Researcher: The site on this target, a DUF1893 domain-containing protein from a Clostridiales bacterium, features a strand lysine that meets several binder residues at once. The binder is a 66-residue minibinder.

Target sequence: MNKIMTDNMKKAVNKLDQGGYTLVVVNGEREYTSKLSGVSPLLDIIKNAPEVLSGACVADKIVGKAAAVLFVYSGVKEVYAKTVSSYAVLVLKKAGINLVYEKKVPYIKNRAGTDICPMEKLVLDIGDPKAGAAALLKAGSPRAEGLS

Starting binder sequence: VPKKPDYDLEEYDPTDAQDELLVAFFNRKIRELGRPPTAEDMDEIYVEFRREFGPEIIAEHERAAQ

The predicted pose of the binder on its target:
């Protein structure tokens, strides 16, 4: 923990904890919640309602580089992370996003703890957040549009 | 070079400057692999990172614990 929580962060974190969500977005009077794993809810918002993220405050259980890249791409202003990776910290810090976190890890593993999360693998070697977001949006399409 | 003593990796909380050093080290090691890394690869890279920079990280953690 390395910064004072804003009022919007406190609101988002309380809802995250109370509701058992993995993601809460607070943006003015708008709120969005999800219990889905990974970055799929972020990808859905970017595709269908990007204004939800622009200037928003986000509380998220697990923030890796993939989520951080999408936050930068979307114009998120503030992030609270239960767990954040060192990769994500650098992305968010470079973009000037206000970050508070509870726990920091070197990288984000899959749920089983046996491998790197696939979306994390995809962006680990991509330095430009715009390029990273493009890769995530392409990979996050359902069924990769006919690829096996 | 002898392996450094094992540390509890779950107590990881480097400073911002150490995050930059860690990510640069990881990216270089991943590039040297020539294939996508597994979690096992990343854990081994972290052991190597701590061996090379461990005294500075250990000193930071010990100061924070006091």

How do they fit together?

Modeller: Every structure and outcome here is computed rather than measured. A binder loop runs past the target's Tyr101 and Lys104. Helix 1 covers the target's Ser86, Tyr87, Leu90 and Pro106, and helix 2 meets the target loop carrying Tyr107, Lys109 and Ile116.

Researcher: With that as the parent sequence, characterise the binding outcome of P14Q/D19E/P37W.

Modeller: Impaired binding is predicted. In the parent, binder Pro14 and Asp19 both hold target Lys104, and Pro37 rests against target Ile116. Tryptophan may be too bulky there, but the mutant has no reliable pose to show which mutation matters.

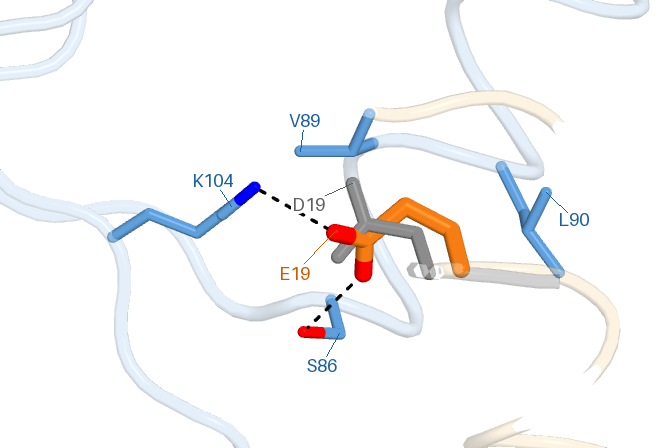
D19E beside target Ser86, Leu90 and Lys104, with the old side chain gray, the new one orange and target residues blue. These views use one predicted model apiece and draw its polar contacts as dashes; only those that persist from model to model count as bonds in the text.

Researcher: How does D19T/V23E/N27D look for binding?

Modeller: Very poor; predicted binding deteriorates sharply, and the binder's placement is uncertain. Threonine cannot keep binder Asp19's salt bridge to target Lys104. Binder Val23 sits against target Ser86, Tyr87 and Leu90, where burying a charge is probably costly, and N27D adds another at a position that hydrogen-bonds to that tyrosine.

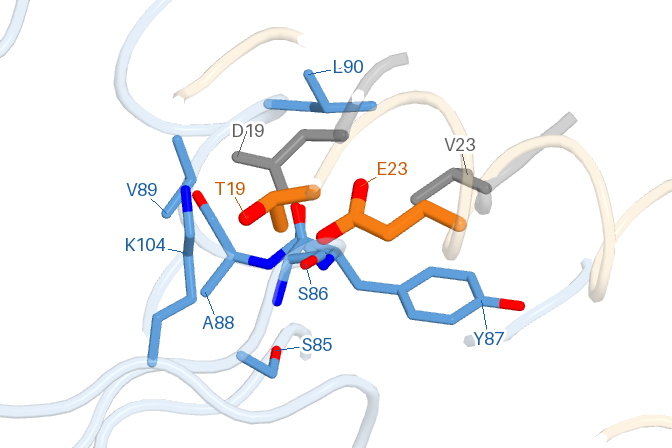
D19T and V23E laid onto the parent's pose, near target Ser86, Tyr87, Leu90 and Lys104.

Researcher: Would V23N/P37G/M42R bind any differently from the parent sequence?

Modeller: Yes, far more weakly in the prediction, with no dependable pose. Three nonpolar binder side chains go, including Met42, which lies against target Tyr107 and Ile116. An amide, a glycine and a charged arginine are probably poor substitutes on these largely hydrophobic surfaces.

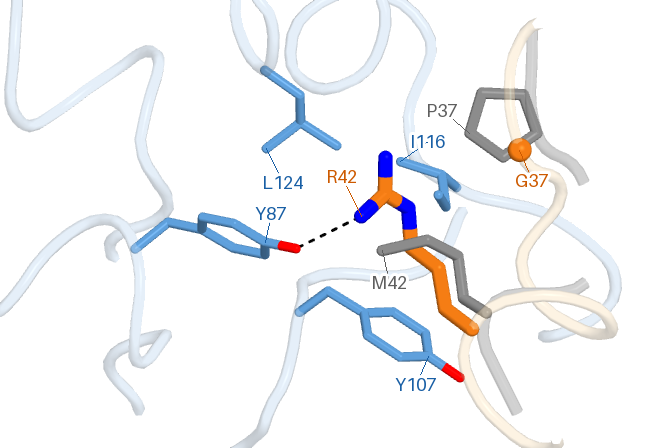
M42R and P37G with target Tyr87, Tyr107, Ile116 and Leu124.

Researcher: Characterise the outcome of A39D/M42I in helix 2.

Modeller: Modelled binding is impaired, and no clear arrangement emerges. Binder Ala39 makes a backbone hydrogen bond to target Tyr107 and touches target Asp115, which could repel a new aspartate. Branched isoleucine may also fit less well than flexible methionine.

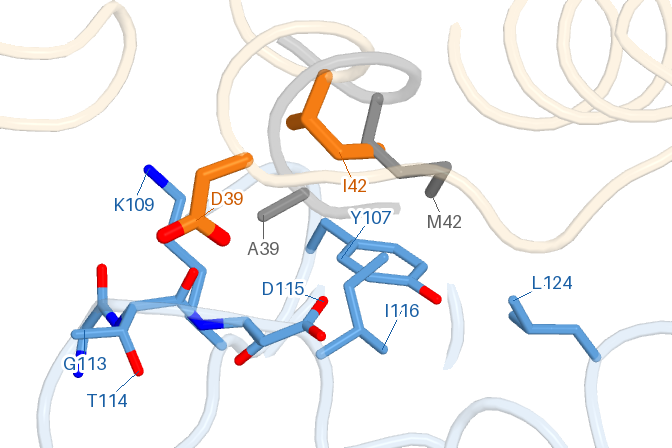
A39D and M42I with target Tyr107, Asp115 and Ile116.

Researcher: How does E20Y/V23W/A39H look?

Modeller: Very poor; computed binding falls steeply. Binder Glu20 and Val23 both lean on target Leu90, while Ala39 lies close to the target loop. Larger rings at all three could crowd the interface, though there is no trustworthy structure to confirm it.

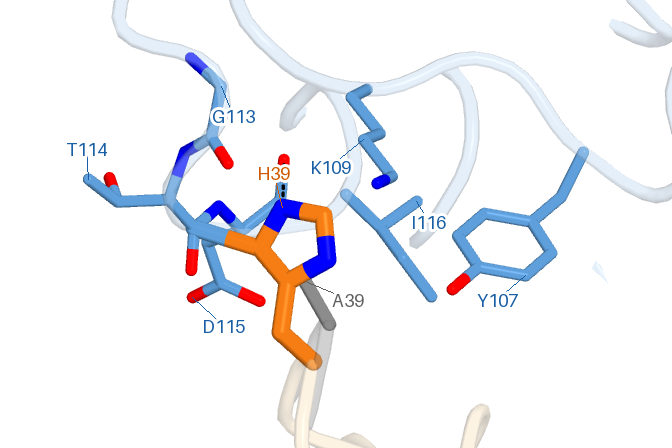
A39H with target Tyr107, Thr114, Asp115 and Ile116.

Researcher: Would D16T/F26Y/N27V change binding?

Modeller: No, predicted binding is essentially the same, but the pose differs. The parent's Asp16, Phe26 and Asn27 meet target Lys93, Tyr107 and Tyr87 respectively. In the mutant, Thr16 has no lasting partner, Tyr26 lies on target Leu122 and Ile126, and Val27 touches target Lys138. That says little about their fit at the original site, and the parent stays.

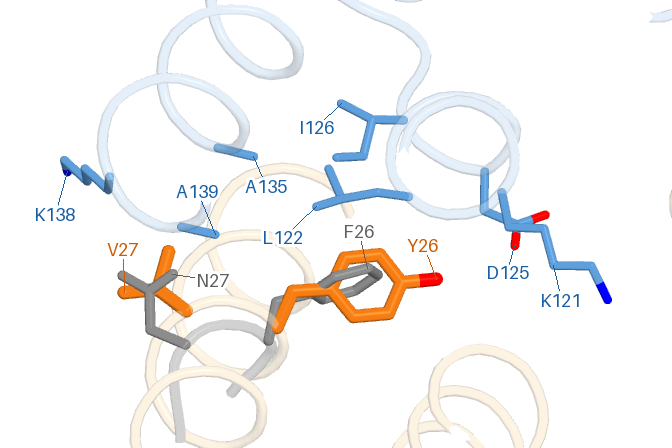
F26Y and N27V near target Leu122, Ile126 and Lys138, with the old binder laid onto the new pose.

Researcher: Characterise binding with D19E/V23I.

Modeller: About unchanged in the prediction, so neither mutation is kept. Binder Glu19 preserves the hydrogen bond to target Ser86 and the salt bridge to Lys104, and Ile23 covers the same patch as valine. Binder Phe26 gains contact with target Tyr87 and Pro106, while Pro14 loses its backbone bond to target Lys104, perhaps an even trade.

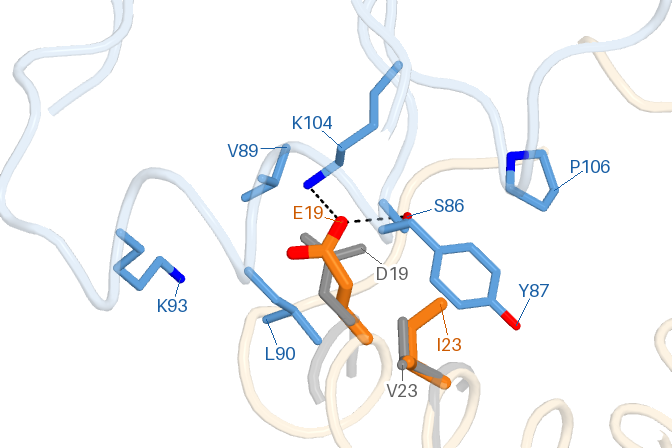
D19E and V23I with target Ser86, Tyr87, Leu90 and Lys104.

Researcher: How does D13E/P14L, in the binder's loop, look?

Modeller: Promising: predicted binding improves, and this becomes the parent sequence. Binder Glu13 keeps the hydrogen bond to target Tyr101, now also nestles against it, and adds a salt bridge to target Lys104. Binder Leu14 retains the backbone bond to that lysine without proline's packing. The gains may outweigh binder Tyr12 letting go of target Ser86, Lys104 and Val105, but neither mutation can be credited alone.

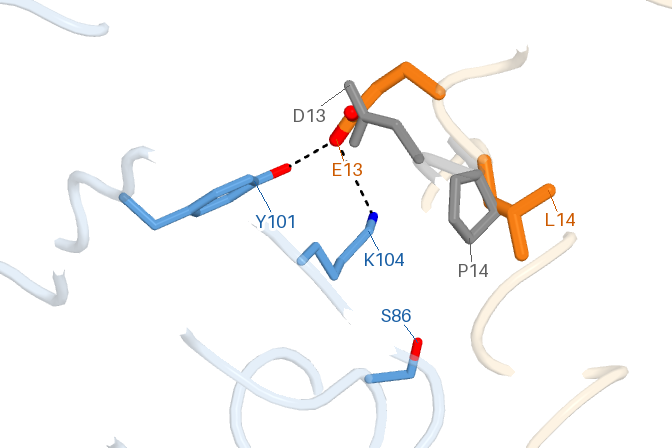
D13E and P14L with target Ser86, Tyr101 and Lys104.

Researcher: Would D16K/L22Y bind differently from this new parent?

Modeller: Yes, it is expected to bind much more weakly, and its pose is unresolved. Binder Asp16 pairs with target Lys93, so lysine would bring like charges together. Tyrosine may also be too large where binder Leu22 meets target Pro106.

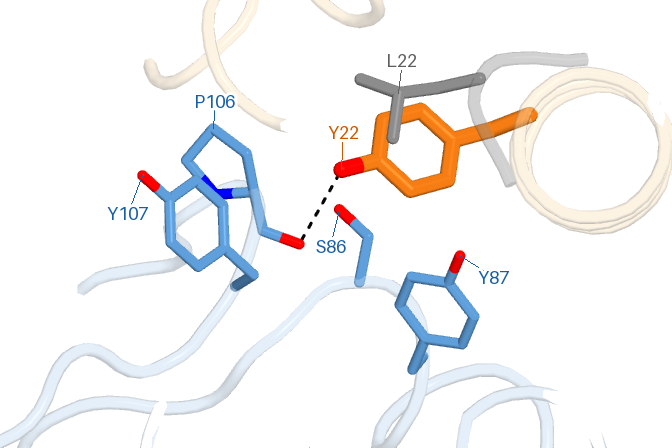
L22Y with target Ser86, Tyr87, Pro106 and Tyr107.

Researcher: Characterise the outcome of L22Y/V23L/M42V.

Modeller: Severely impaired binding is predicted, without a credible pose. These binder positions normally cover target Pro106, Leu90 and Ile116 respectively. The replacements remain largely hydrophobic, which suggests that shape matters too.

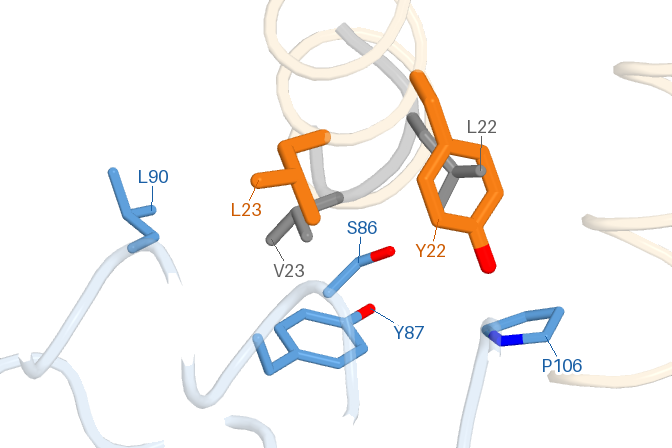
V23L and L22Y with target Ser86, Tyr87, Leu90 and Pro106.

Researcher: How does P5A/E10D/P36D look for binding?

Modeller: Promising: modelled binding improves, and all three are carried forward. None of these loop positions holds the target steadily in the parent, and only Asp36 does afterwards, touching target Lys121. Their opposite charges may help, though no salt bridge appears. A backbone hydrogen bond between binder Asp43 and target Tyr107 is lost, so the contacts explain the gain only partly.

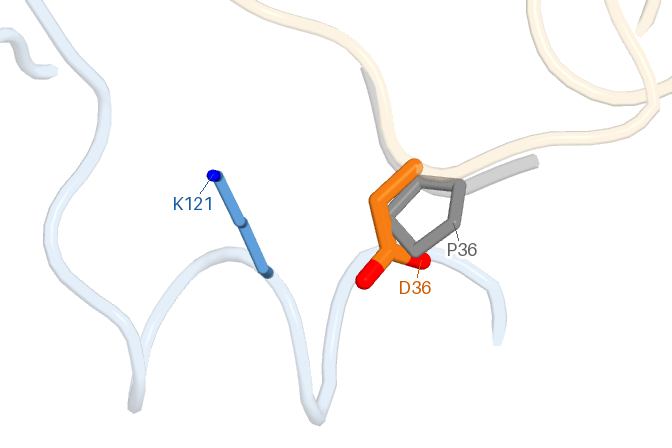
P36D beside target Lys121.

Researcher: Would L22A/P37I bind any differently?

Modeller: Yes, more weakly, according to the prediction. Binder Pro37 only grazes target Ile116 and Lys121, whereas Ile37 rests on that lysine and makes a backbone hydrogen bond to it. Binder Ala22, however, loses leucine's contact with target Pro106, which may cost more.

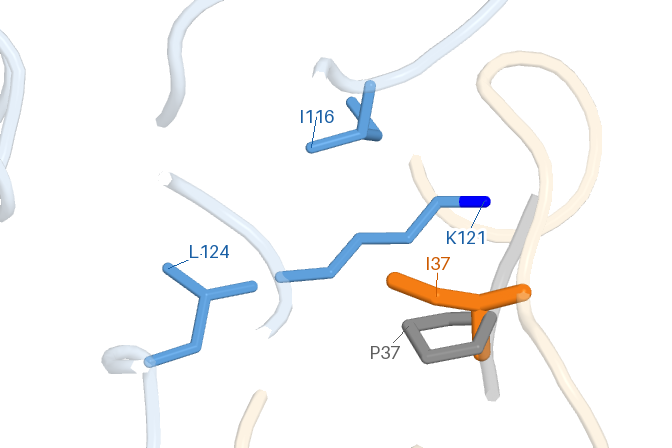
P37I with target Ile116, Lys121 and Leu124.

Researcher: Characterise binding with E20W/L22I.

Modeller: Predicted binding is greatly impaired. Binder Trp20 touches target Leu90 as glutamate does, but Ile22 only skims target Ser86 and Pro106. Binder Glu13 also loses its packing against target Tyr101 and its bridge to Lys104, and binder Asp19 leaves target Leu90. Helix 1 may be seated less snugly.

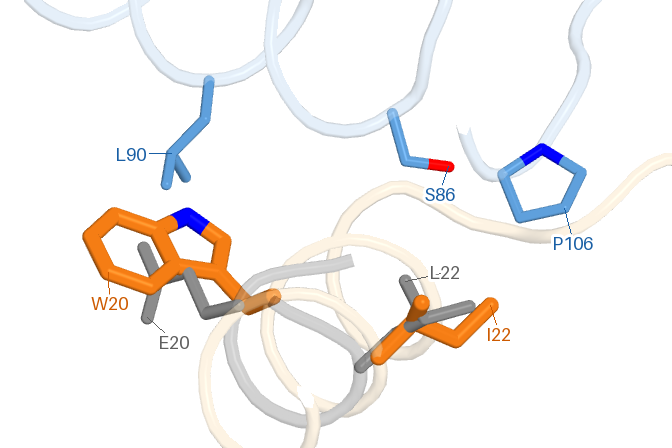
L22I and E20W with target Ser86, Leu90 and Pro106.

Researcher: How does E13D/A24R/Y46W look?

Modeller: Promising: computed binding improves, making this the parent sequence. Binder Asp13 keeps glutamate's links to target Tyr101 and Lys104 but drops those to Met1. Binder Trp46 lies on target Pro106 like the tyrosine it replaces, and Arg24 finds no stable partner. Binder Asp16 and Asn27 add packing against target Lys93 and Tyr87, while Phe26 leaves target Tyr107. The broader ring may cover the proline better, though its effect is not isolated.

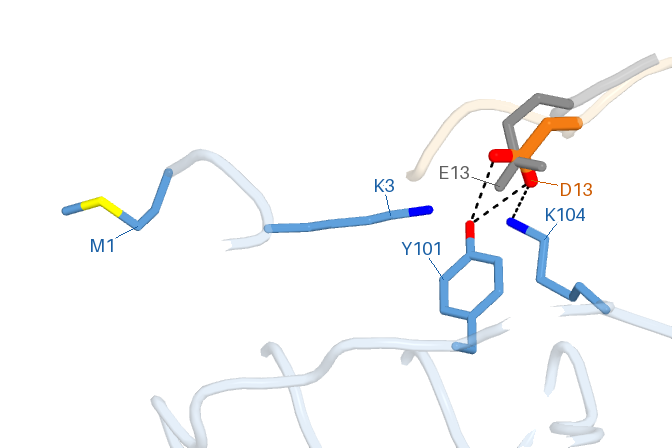
E13D with target Met1, Lys3, Tyr101 and Lys104.

Researcher: Would P2S/L22M/M42L bind differently from that parent?

Modeller: Yes, it is predicted to bind far more weakly. Binder position 2 still has no steady partner, Met22 touches target Ser86 as well as Pro106, and Leu42 still meets target Tyr107 and Ile116. Binder Phe26 regains target Tyr107, while Asn27 loses its packing against target Tyr87. These small shifts do not explain so large a drop.

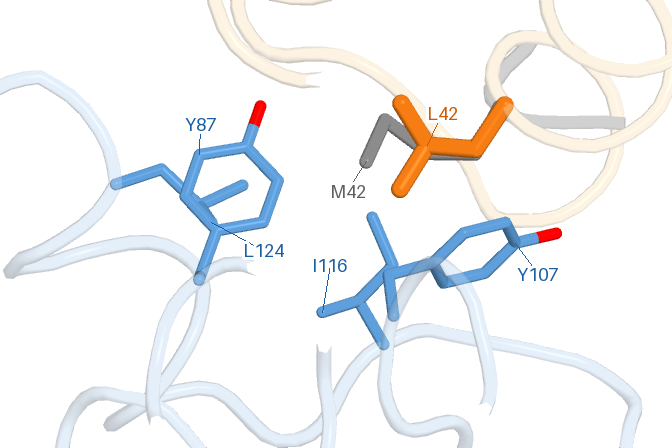
M42L with target Tyr87, Tyr107, Ile116 and Leu124.

Researcher: Characterise the outcome of D13Q/L14P/F26L.

Modeller: Modelled binding is impaired. Neutral binder Gln13 gives up target Tyr101 and the salt bridge, instead touching target Lys103 and bonding to Lys104's backbone. Binder Pro14 trades a backbone bond for packing, and Leu26 keeps target Tyr87 but loses Pro106. Binder Asp16 switches from target Lys93 to Tyr101 and Lys104, apparently without making up the loss.

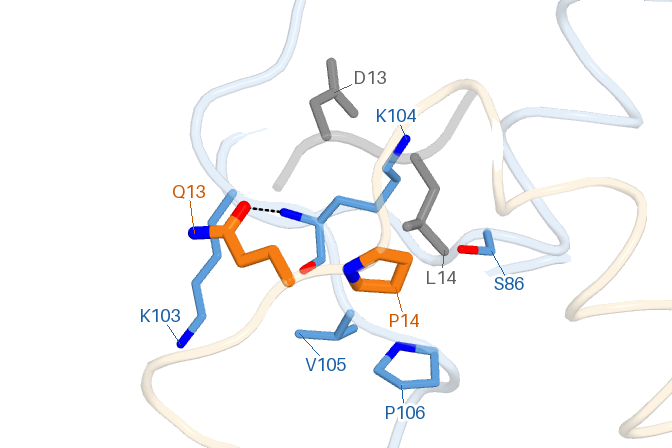
D13Q and L14P near target Lys103, Lys104, Val105 and Pro106, with the old binder laid onto the new pose.

Researcher: Which design is best overall?

Modeller: The current parent, carrying P5A/E10D/P14L/A24R/P36D/Y46W, with position 13 back at aspartate. Its predicted binding is far better than the starting design's, and its interface is modelled with confidence.

Final binder sequence: VPKKADYDLDEYDLTDAQDELLVRFFNRKIRELGRDPTAEDMDEIWVEFRREFGPEIIAEHERAAQ

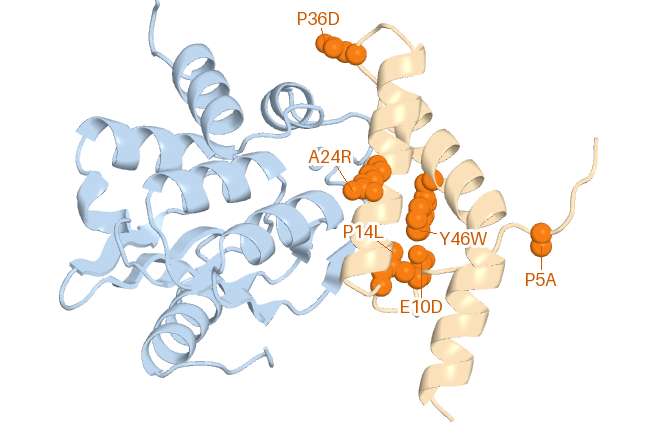
The final complex, with the target pale blue, the binder pale orange and side chains that differ from the start as orange spheres.

Researcher: What does this target want from a binder?

Modeller: The predictions favour a closely fitted hydrophobic centre edged with acids. At the centre, binder Leu22 and aromatic rings at 26 and 46 cover target Pro106. Binder Val23, with isoleucine apparently tolerated, fits against target Tyr87 and Leu90, while binder Pro37, Ala39 and Met42 meet the target loop bearing Tyr107 and Ile116. Around the edge, binder acids at 13 and 19 pair with target Lys104, at 16 with Lys93, and at 43 with Lys109.

The predictions disfavour polar or bulky residues at binder positions 23 and 39, a positive charge at 16, and replacing Leu22, Pro37 or Met42, even with other hydrophobic residues. Every mutant combines several mutations, so each of these preferences remains an inference.